Client: The target is the large ribosomal subunit protein eL18 from Candidatus Thermoplasmatota: MKKSNPQITELIDYLYESAEKHGADIWKAVAKKLEKPSRNWAEVNVEKIAKHLNEGETALVTGKVLGDGIASKMEVAAINFSEQARKKIEEAGGKCYSLREIVDKNPKGKGIRIIGG

My starting design is a 78-residue minibinder: GPMTLEELKKKHPDSYRIFAQHSPKFVKKVRKEFPSFSEEEAKALFDYFATRLIPAAERGSKAASEMISLIIKLANQP

Backbone model:
Amino acid sequence: MKKSNPQITELIDYLYESAEKHGADIWKAVAKKLEKPSRNWAEVNVEKIAKHLNEGETALVTGKVLGDGIASKMEVAAINFSEQARKKIEEAGGKCYSLREIVDKNPKGKGIRIIGG
Amino acid sequence: GPMTLEELKKKHPDSYRIFAQHSPKFVKKVRKEFPSFSEEEAKALFDYFATRLIPAAERGSKAASEMISLIIKLANQP
Repeated sequence: MKKSNPQITELIDYLYESAEKHGADIWKAVAKKLEKPSRNWAEVNVEKIAKHLNEGETALVTGKVLGDGIASKMEVAAINFSEQARKKIEEAGGKCYSLREIVDKNPKGKGIRIIGG
Repeated sequence: GPMTLEELKKKHPDSYRIFAQHSPKFVKKVRKEFPSFSEEEAKALFDYFATRLIPAAERGSKAASEMISLIIKLANQP
């Protein structure tokens, strides 16, 4: 097992449990992406998210959100955000979430779009 | 010469579209702060910023990128 971060291991377990508990296969898909080595996780700039996100959707990045480009008013869940990314999203009227927070807020995963994977 | 709005939409369509999403709040904010501005004048000011700032930011201007961020921040403040 190459997961050296117990917080990530716990998150992956939580995602698998949540997928089963709520009948939401999206959390299983997210967990599988996070089982990749962390060097292979997504790194996605705010403008790419804004470009591909449909109205009413929440973006989910299985990795890090970076701050290059122009942000829209959007809700984004990720493992991590650069300081610039968080600033741009919040200044545009959006919100940043951890993956645990978005699972708790939206257990069935309705309207979630996985970007960058 | 200076880039027209039509040229901007052709050259940087995604950046323009994303920036333009903030136009209604910008127009409302400008008219609130400067009541003498018509809706058309406030929109023209927003479009002027787009035509000057987006191409410069695409060429790597940090100052243009920072101004875009400031405009968006101000538009979205209460």

How does it sit?

Consultant: Every structure and binding outcome here is predicted by a model, with nothing measured. On the binder's second helix, D14 forms a salt bridge with target K51, S15 hydrogen-bonds to target E47, and R17 to the backbone of target K51. Binder I18 lies against target E47, A50, K51, I70 and S72, while H22 rests on target S72 and A92 and hydrogen-bonds to the backbone of target A71.

On the binder's fourth helix, I68 meets target I70, I72 and N76 meet target A92, and K73 pairs with target E91. Like charges also come close: binder K25 to target K73, and binder E58, on the third helix, to target E47.

Client: What happens with F to H at position 19, Q to R at 21 and I to T at 68?

Consultant: That mutant is far inferior by the score, with no reliable placement on the target. Binder I68 lies against target I70, which F19 grazes, while Q21 skims target S72. Polar replacements may weaken the greasy cover over target I70, but no edit can be singled out.

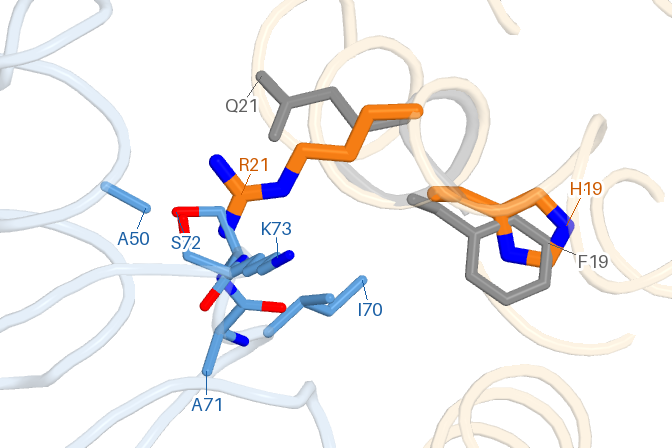
The edits Q to R at position 21 and F to H at 19 are overlaid on the earlier pose near target I70 and S72, with old side chains gray, new ones orange and target residues blue. Dashes in these pictures mark polar contacts in a single prediction; the discussion ignores those that don't recur across predictions.

Client: And H to Y at position 22, I to D at 54 and N to Q at 76?

Consultant: By the score it is far inferior, and its docking is uncertain. Binder H22 and N76 both lean on target A92, so larger residues might crowd it. Binder D54 could also put a charge beside hydrophobic target I70, which I54 brushes.

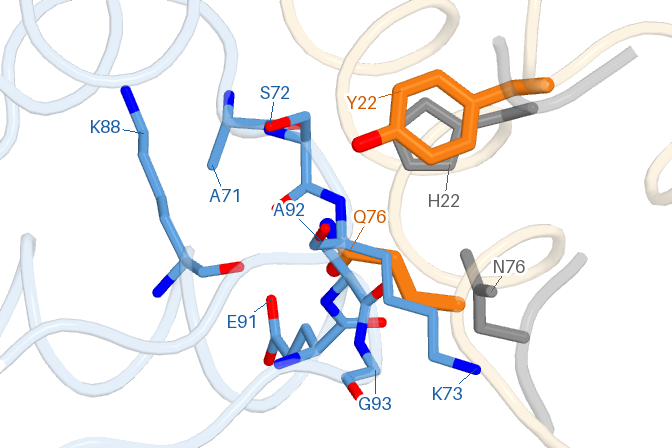
The edits H to Y at position 22 and N to Q at 76 are overlaid on the earlier pose near target S72 and A92.

Client: What about H to F at position 22 alone?

Consultant: It is superior by the score and becomes the incumbent, the design to beat. Binder F22 gives up the hydrogen bond to target A71 but still rests on target S72 and A92. Binder N76 switches from leaning on target A92 to hydrogen-bonding with the backbone of target E91 and A92, and I18 leaves target K51. A nonpolar ring seems to suit these small target residues better than histidine does.

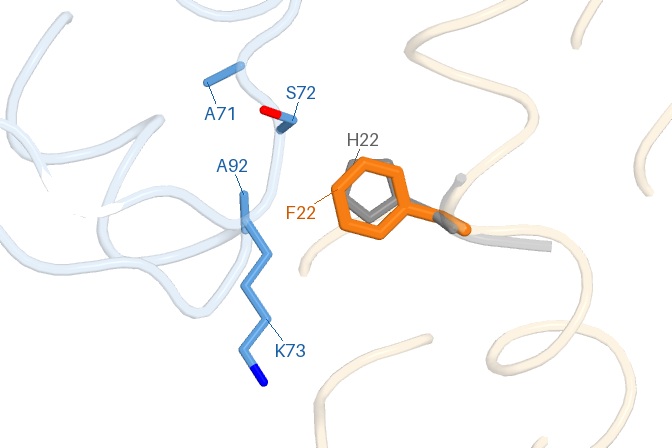
The edit H to F at position 22 appears with target A71, S72, K73 and A92.

Client: How does K to Q at position 73 fare?

Consultant: Far inferior to the incumbent by the score. Binder Q73 lies against target E91 just as the lysine does, so the contacts do not explain it. Losing a positive charge near that glutamate may matter, although the incumbent shows no salt bridge there.

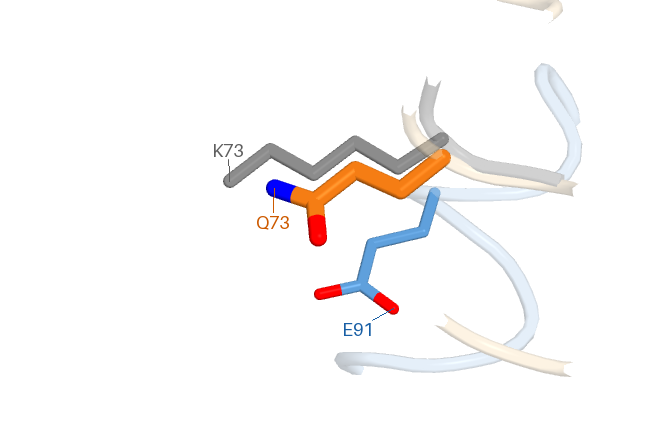
The edit K to Q at position 73 appears with target E91.

Client: Suppose I combine I to Q at position 18, F to W at 22 and E to Q at 66.

Consultant: The result is far inferior by the score, without a dependable pose. Binder Q18 brings a polar group to a spot facing target A50 and I70, and W22 may be too large for target S72 and A92. Binder E66 has no lasting target contact to lose.

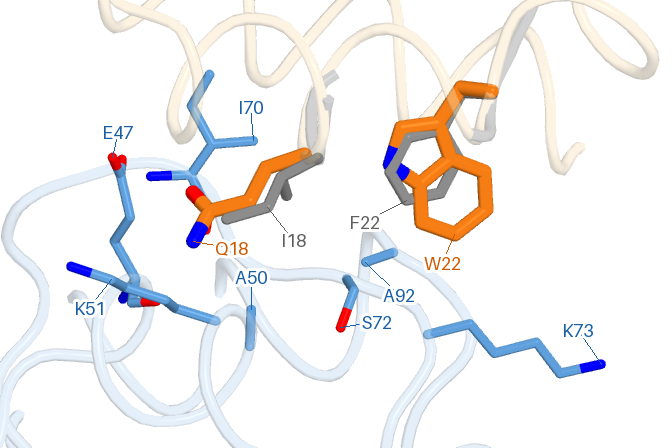
The edits I to Q at position 18 and F to W at 22 are overlaid on the earlier pose near target A50, I70, S72 and A92.

Client: And F to P at position 22?

Consultant: By the score, far inferior, with no trustworthy placement. Proline removes the aromatic ring from target S72 and A92 and, lacking a backbone NH, probably disturbs the binder's second helix.

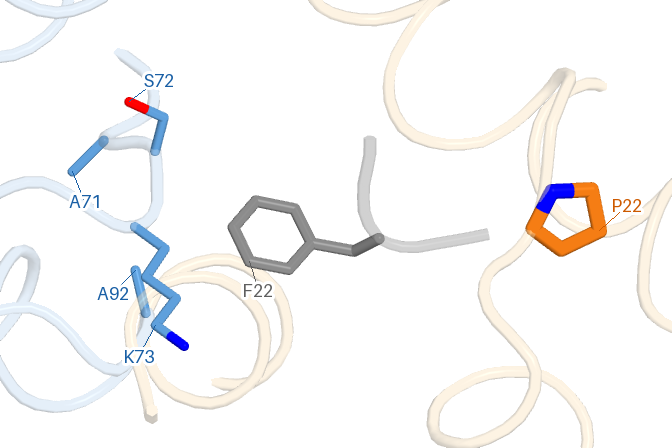
The edit F to P at position 22 is overlaid on the earlier pose near target S72 and A92.

Client: What about R to S at position 17, F to L at 19 and F to N at 22?

Consultant: This mutant is far inferior by the score. Binder S17 loses the arginine's light touch on target A50 and K51, while L19 still grazes target I70. Binder N22 fails to hold target S72 and A92, and N76 loses its bond to target E91, leaning on A92 again. The missing ring is a plausible cause, though not isolated.

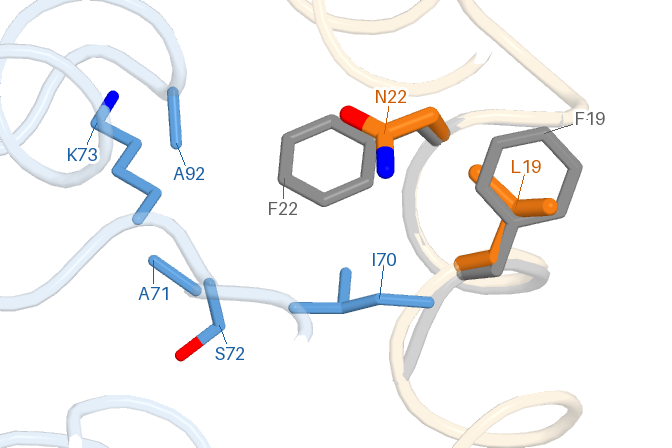
The edits F to N at position 22 and F to L at 19 appear with target I70, S72 and A92.

Client: How about R to I at position 52 and E to R at 58?

Consultant: Superior by the score, so both edits enter the incumbent. Binder R58 replaces a like-charge approach to target E47 with a salt bridge, and binder F19 and I54 settle against target I70. Position 52 has no stable target contact either way. The charge reversal is the likelier explanation, but the edits come together.

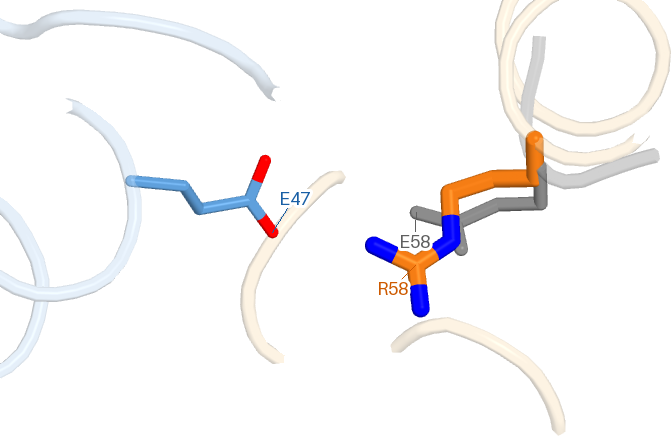
The edit E to R at position 58 appears with target E47.

Client: What does A to S at position 57 do?

Consultant: It is level by the score, and the incumbent stays. Neither residue holds on to the target, so the added hydroxyl appears to have little to do.

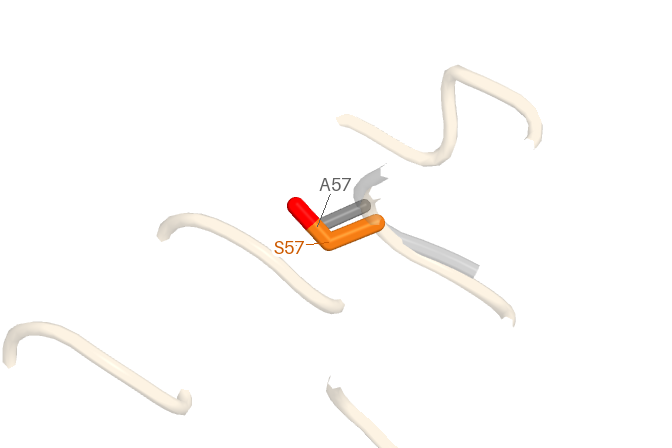
The edit A to S at position 57 appears with no target residue close enough to draw.

Client: And I to W at position 18 with F to M at 22?

Consultant: The pair is far inferior by the score, and the pose is unresolved. Both residues remain hydrophobic, so shape may be the issue. Binder W18 could overfill the space among target E47, A50, I70 and S72, while flexible M22 offers no flat ring.

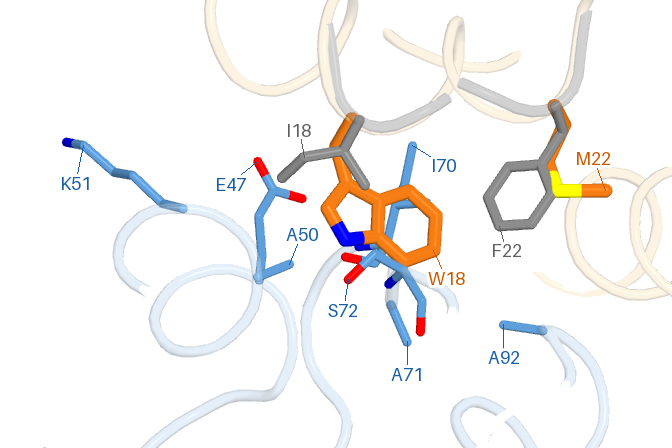
The edits I to W at position 18 and F to M at 22 are overlaid on the earlier pose near target A50, I70, S72 and A92.

Client: Take M to L at position 3, D to E at 14 and A to G at 56.

Consultant: That one is inferior by the score. Binder E14 still touches target K51 but loses the salt bridge, and binder R58 comes close to that lysine's like charge. Positions 3 and 56 make no sustained target contact, though glycine could loosen the binder's third helix.

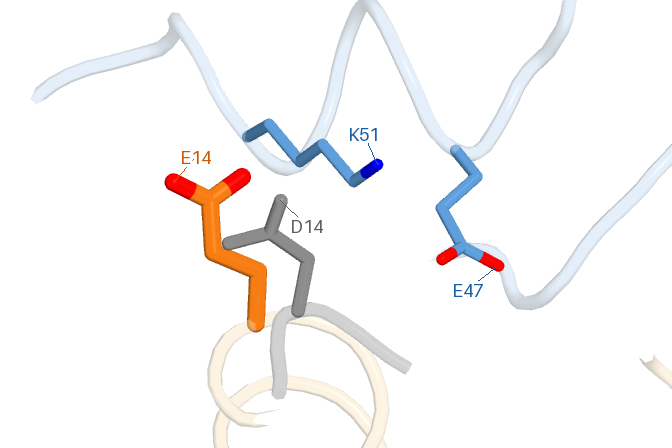
The edit D to E at position 14 appears with target E47 and K51.

Client: What about N to F at position 76?

Consultant: By the score it is far inferior. Binder F76 lies against target K73, A92 and G93, and binder K25 is no longer near target K73. But the ring cannot hydrogen-bond to the backbone of target E91 and A92, and the new packing apparently does not repay that loss.

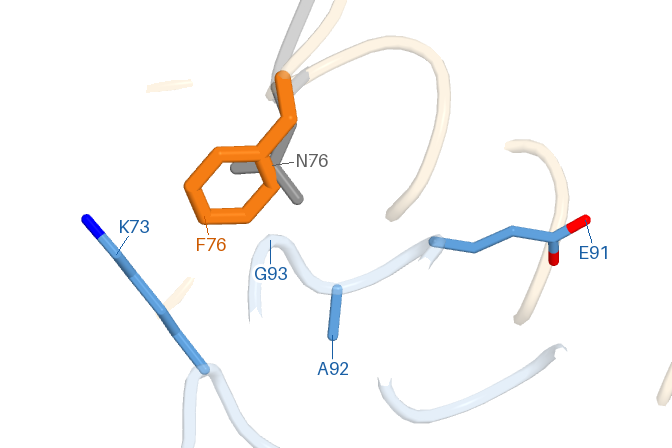
The edit N to F at position 76 appears with target K73, E91, A92 and G93.

Client: And Q to G at position 21?

Consultant: Far inferior by the score, with no convincing docking. Binder Q21 only skims target S72, too little to explain this. Glycine may destabilize the helix carrying binder I18 and F22.

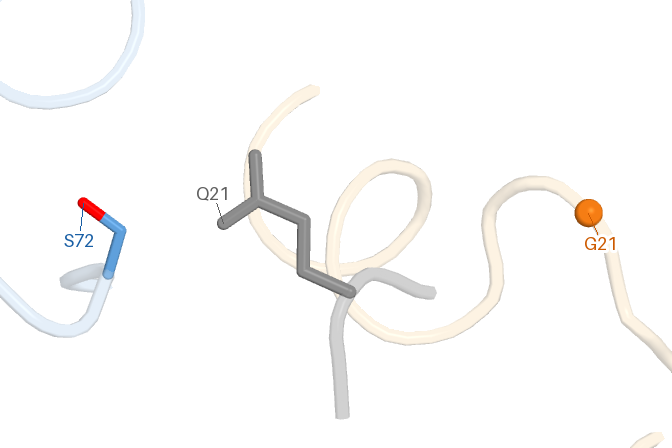
The edit Q to G at position 21 is overlaid on the earlier pose near target S72.

Client: How does S to T at position 15 compare?

Consultant: It is about even by the score and is not carried forward. Binder T15 keeps a hydrogen bond to target E47 and nestles against target E47 and I70. The serine's backbone bond to target E47 goes, as does binder I54's contact with target I70, so gains and losses may cancel.

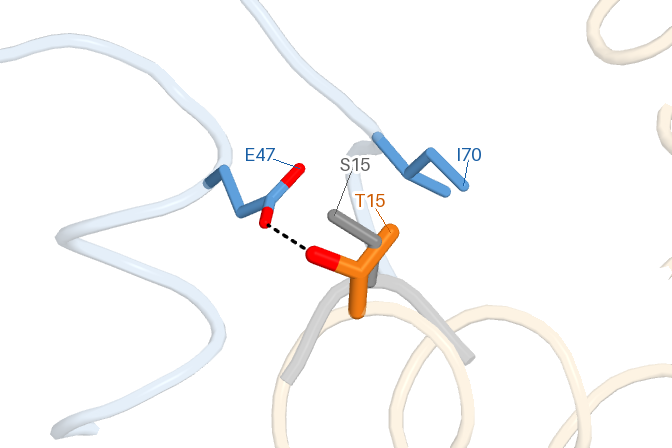
The edit S to T at position 15 appears with target E47 and I70.

Client: And A to S at position 20?

Consultant: The mutant is far inferior by the score and cannot be placed reliably. Binder A20 has no persistent target contact, so the interface offers no explanation. Serine favors helices less than alanine and might upset the binder's fold.

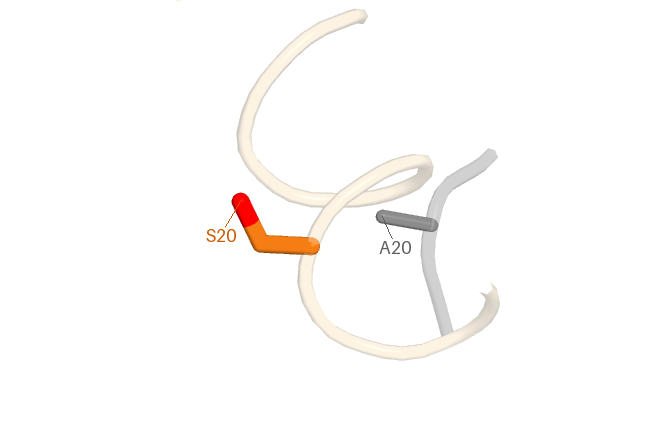
The edit A to S at position 20 is overlaid on the earlier pose, with no target residue close enough to draw.

Client: What about R to K at position 17, F to A at 49 and S to Q at 69?

Consultant: Superior by the score, and all three join the incumbent. Binder S69 only brushes target K88 and E91, whereas the longer Q69 lies against K88. Binder K17 drops a faint contact with target K51, position 49 stays off the target, and F19 eases away from target I70. The glutamine's reach may help, but its share is not isolated.

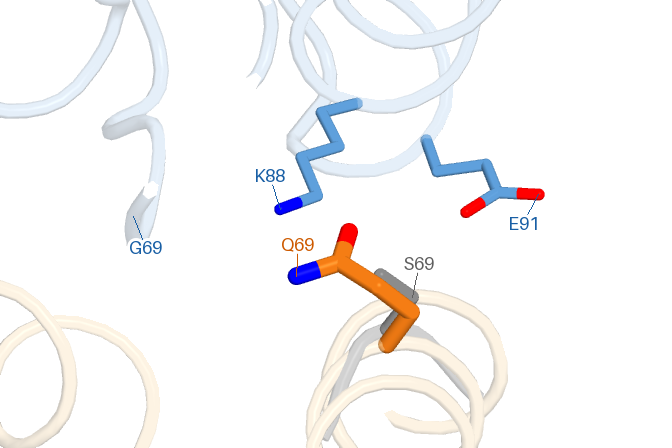
The edit S to Q at position 69 appears with target G69, K88 and E91.

Client: Suppose I make F to H at position 22, R to E at 58 and Q to D at 69.

Consultant: By the score that is inferior. Binder D69 and K73 gain salt bridges with target K88 and E91 respectively, and H22 regains its bond to target A71. However, binder E58 faces the like charge of target E47 again, and N76 loses its bonds to the target backbone. The two reversions probably outweigh the gains, leaving D69's own worth unknown.

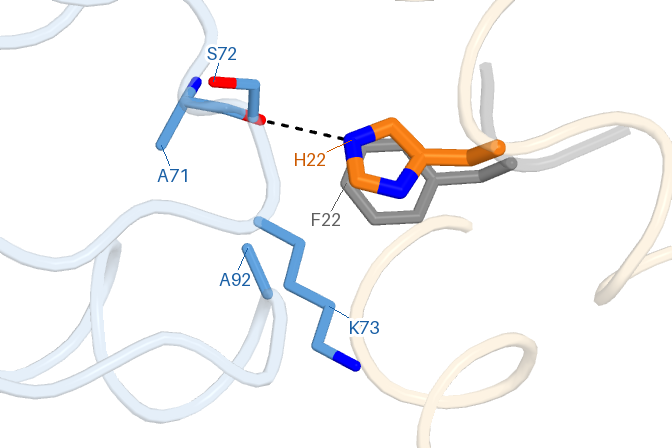
The edit F to H at position 22 appears with target A71, S72, K73 and A92.

Client: And D to E at position 14 with F to V at 22?

Consultant: Far inferior by the score. Binder E14 keeps the salt bridge with target K51 this time, but short V22 loses hold of target S72 and A92. Binder I18 shifts from target S72 to K51, and N76 loses its bond to target E91, though Q69 gains one to the backbone of target A71. I suspect the missing ring more than the longer acid.

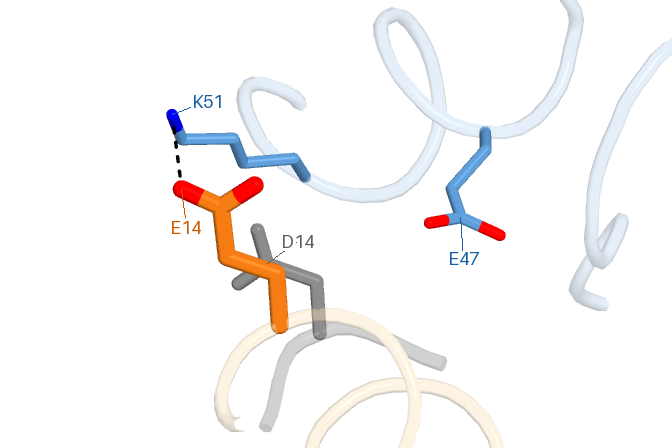
The edit D to E at position 14 appears with target E47 and K51.

Client: What about D to N at position 14 and Q to W at 69?

Consultant: This mutant is far inferior by the score, with its placement in doubt. Binder N14 lacks the charge to pair with target K51, and W69 may be too bulky beside target K88. Either could be responsible.

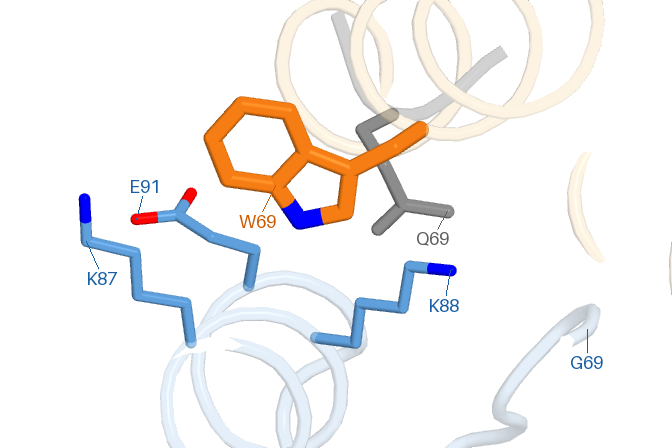
The edit Q to W at position 69 is overlaid on the earlier pose near target G69, K87, K88 and E91.

Client: Which design is best overall?

Consultant: The incumbent, which is far superior to the start by the score and has a confidently predicted interface. It carries binder K17, F22, A49, I52, R58 and Q69, and its sequence is: GPMTLEELKKKHPDSYKIFAQFSPKFVKKVRKEFPSFSEEEAKALFDYAATILIPAARRGSKAASEMIQLIIKLANQP

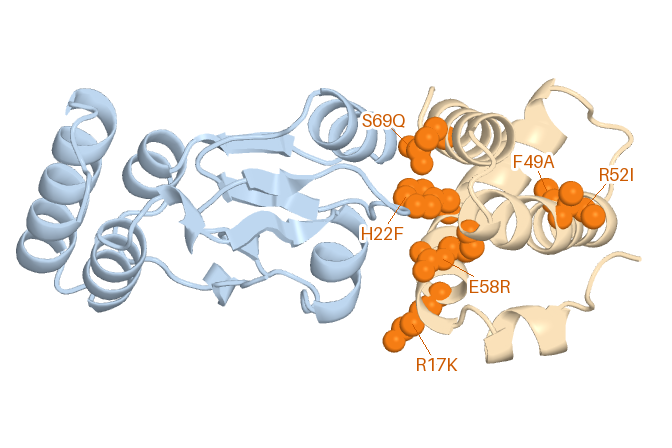
The whole final complex shows the target in pale blue, the binder in pale orange and side chains that differ from the start as orange spheres.

Client: So what does this target want from a binder?

Consultant: The predictions favor a hydrophobic center: isoleucine at binder position 18 against target A50, I70 and S72, and phenylalanine at 22 over target S72 and A92. Binder I54 and I68 add cover on target I70, and I72 on target A92.

Around it, they favor matched polar partners. Binder D14 pairs with target K51, R58 with target E47, and a small hydroxyl residue at 15 bonds to that same glutamate. Binder K73 sits by target E91, N76 bonds to the backbone of target E91 and A92, and Q69 reaches target K88, though the evidence for positions 14, 58 and 69 comes from combined edits.

They suggest avoiding an acid facing target E47, loss of the ring at binder 22 or the charge at 73, and a ring in place of the amide at 76. Tryptophan at the interface appears only in poorly faring combinations. Proline at 22, glycine at 21 and even serine at 20 are disfavored, so the binder's second helix seems to need protecting even where it makes little contact.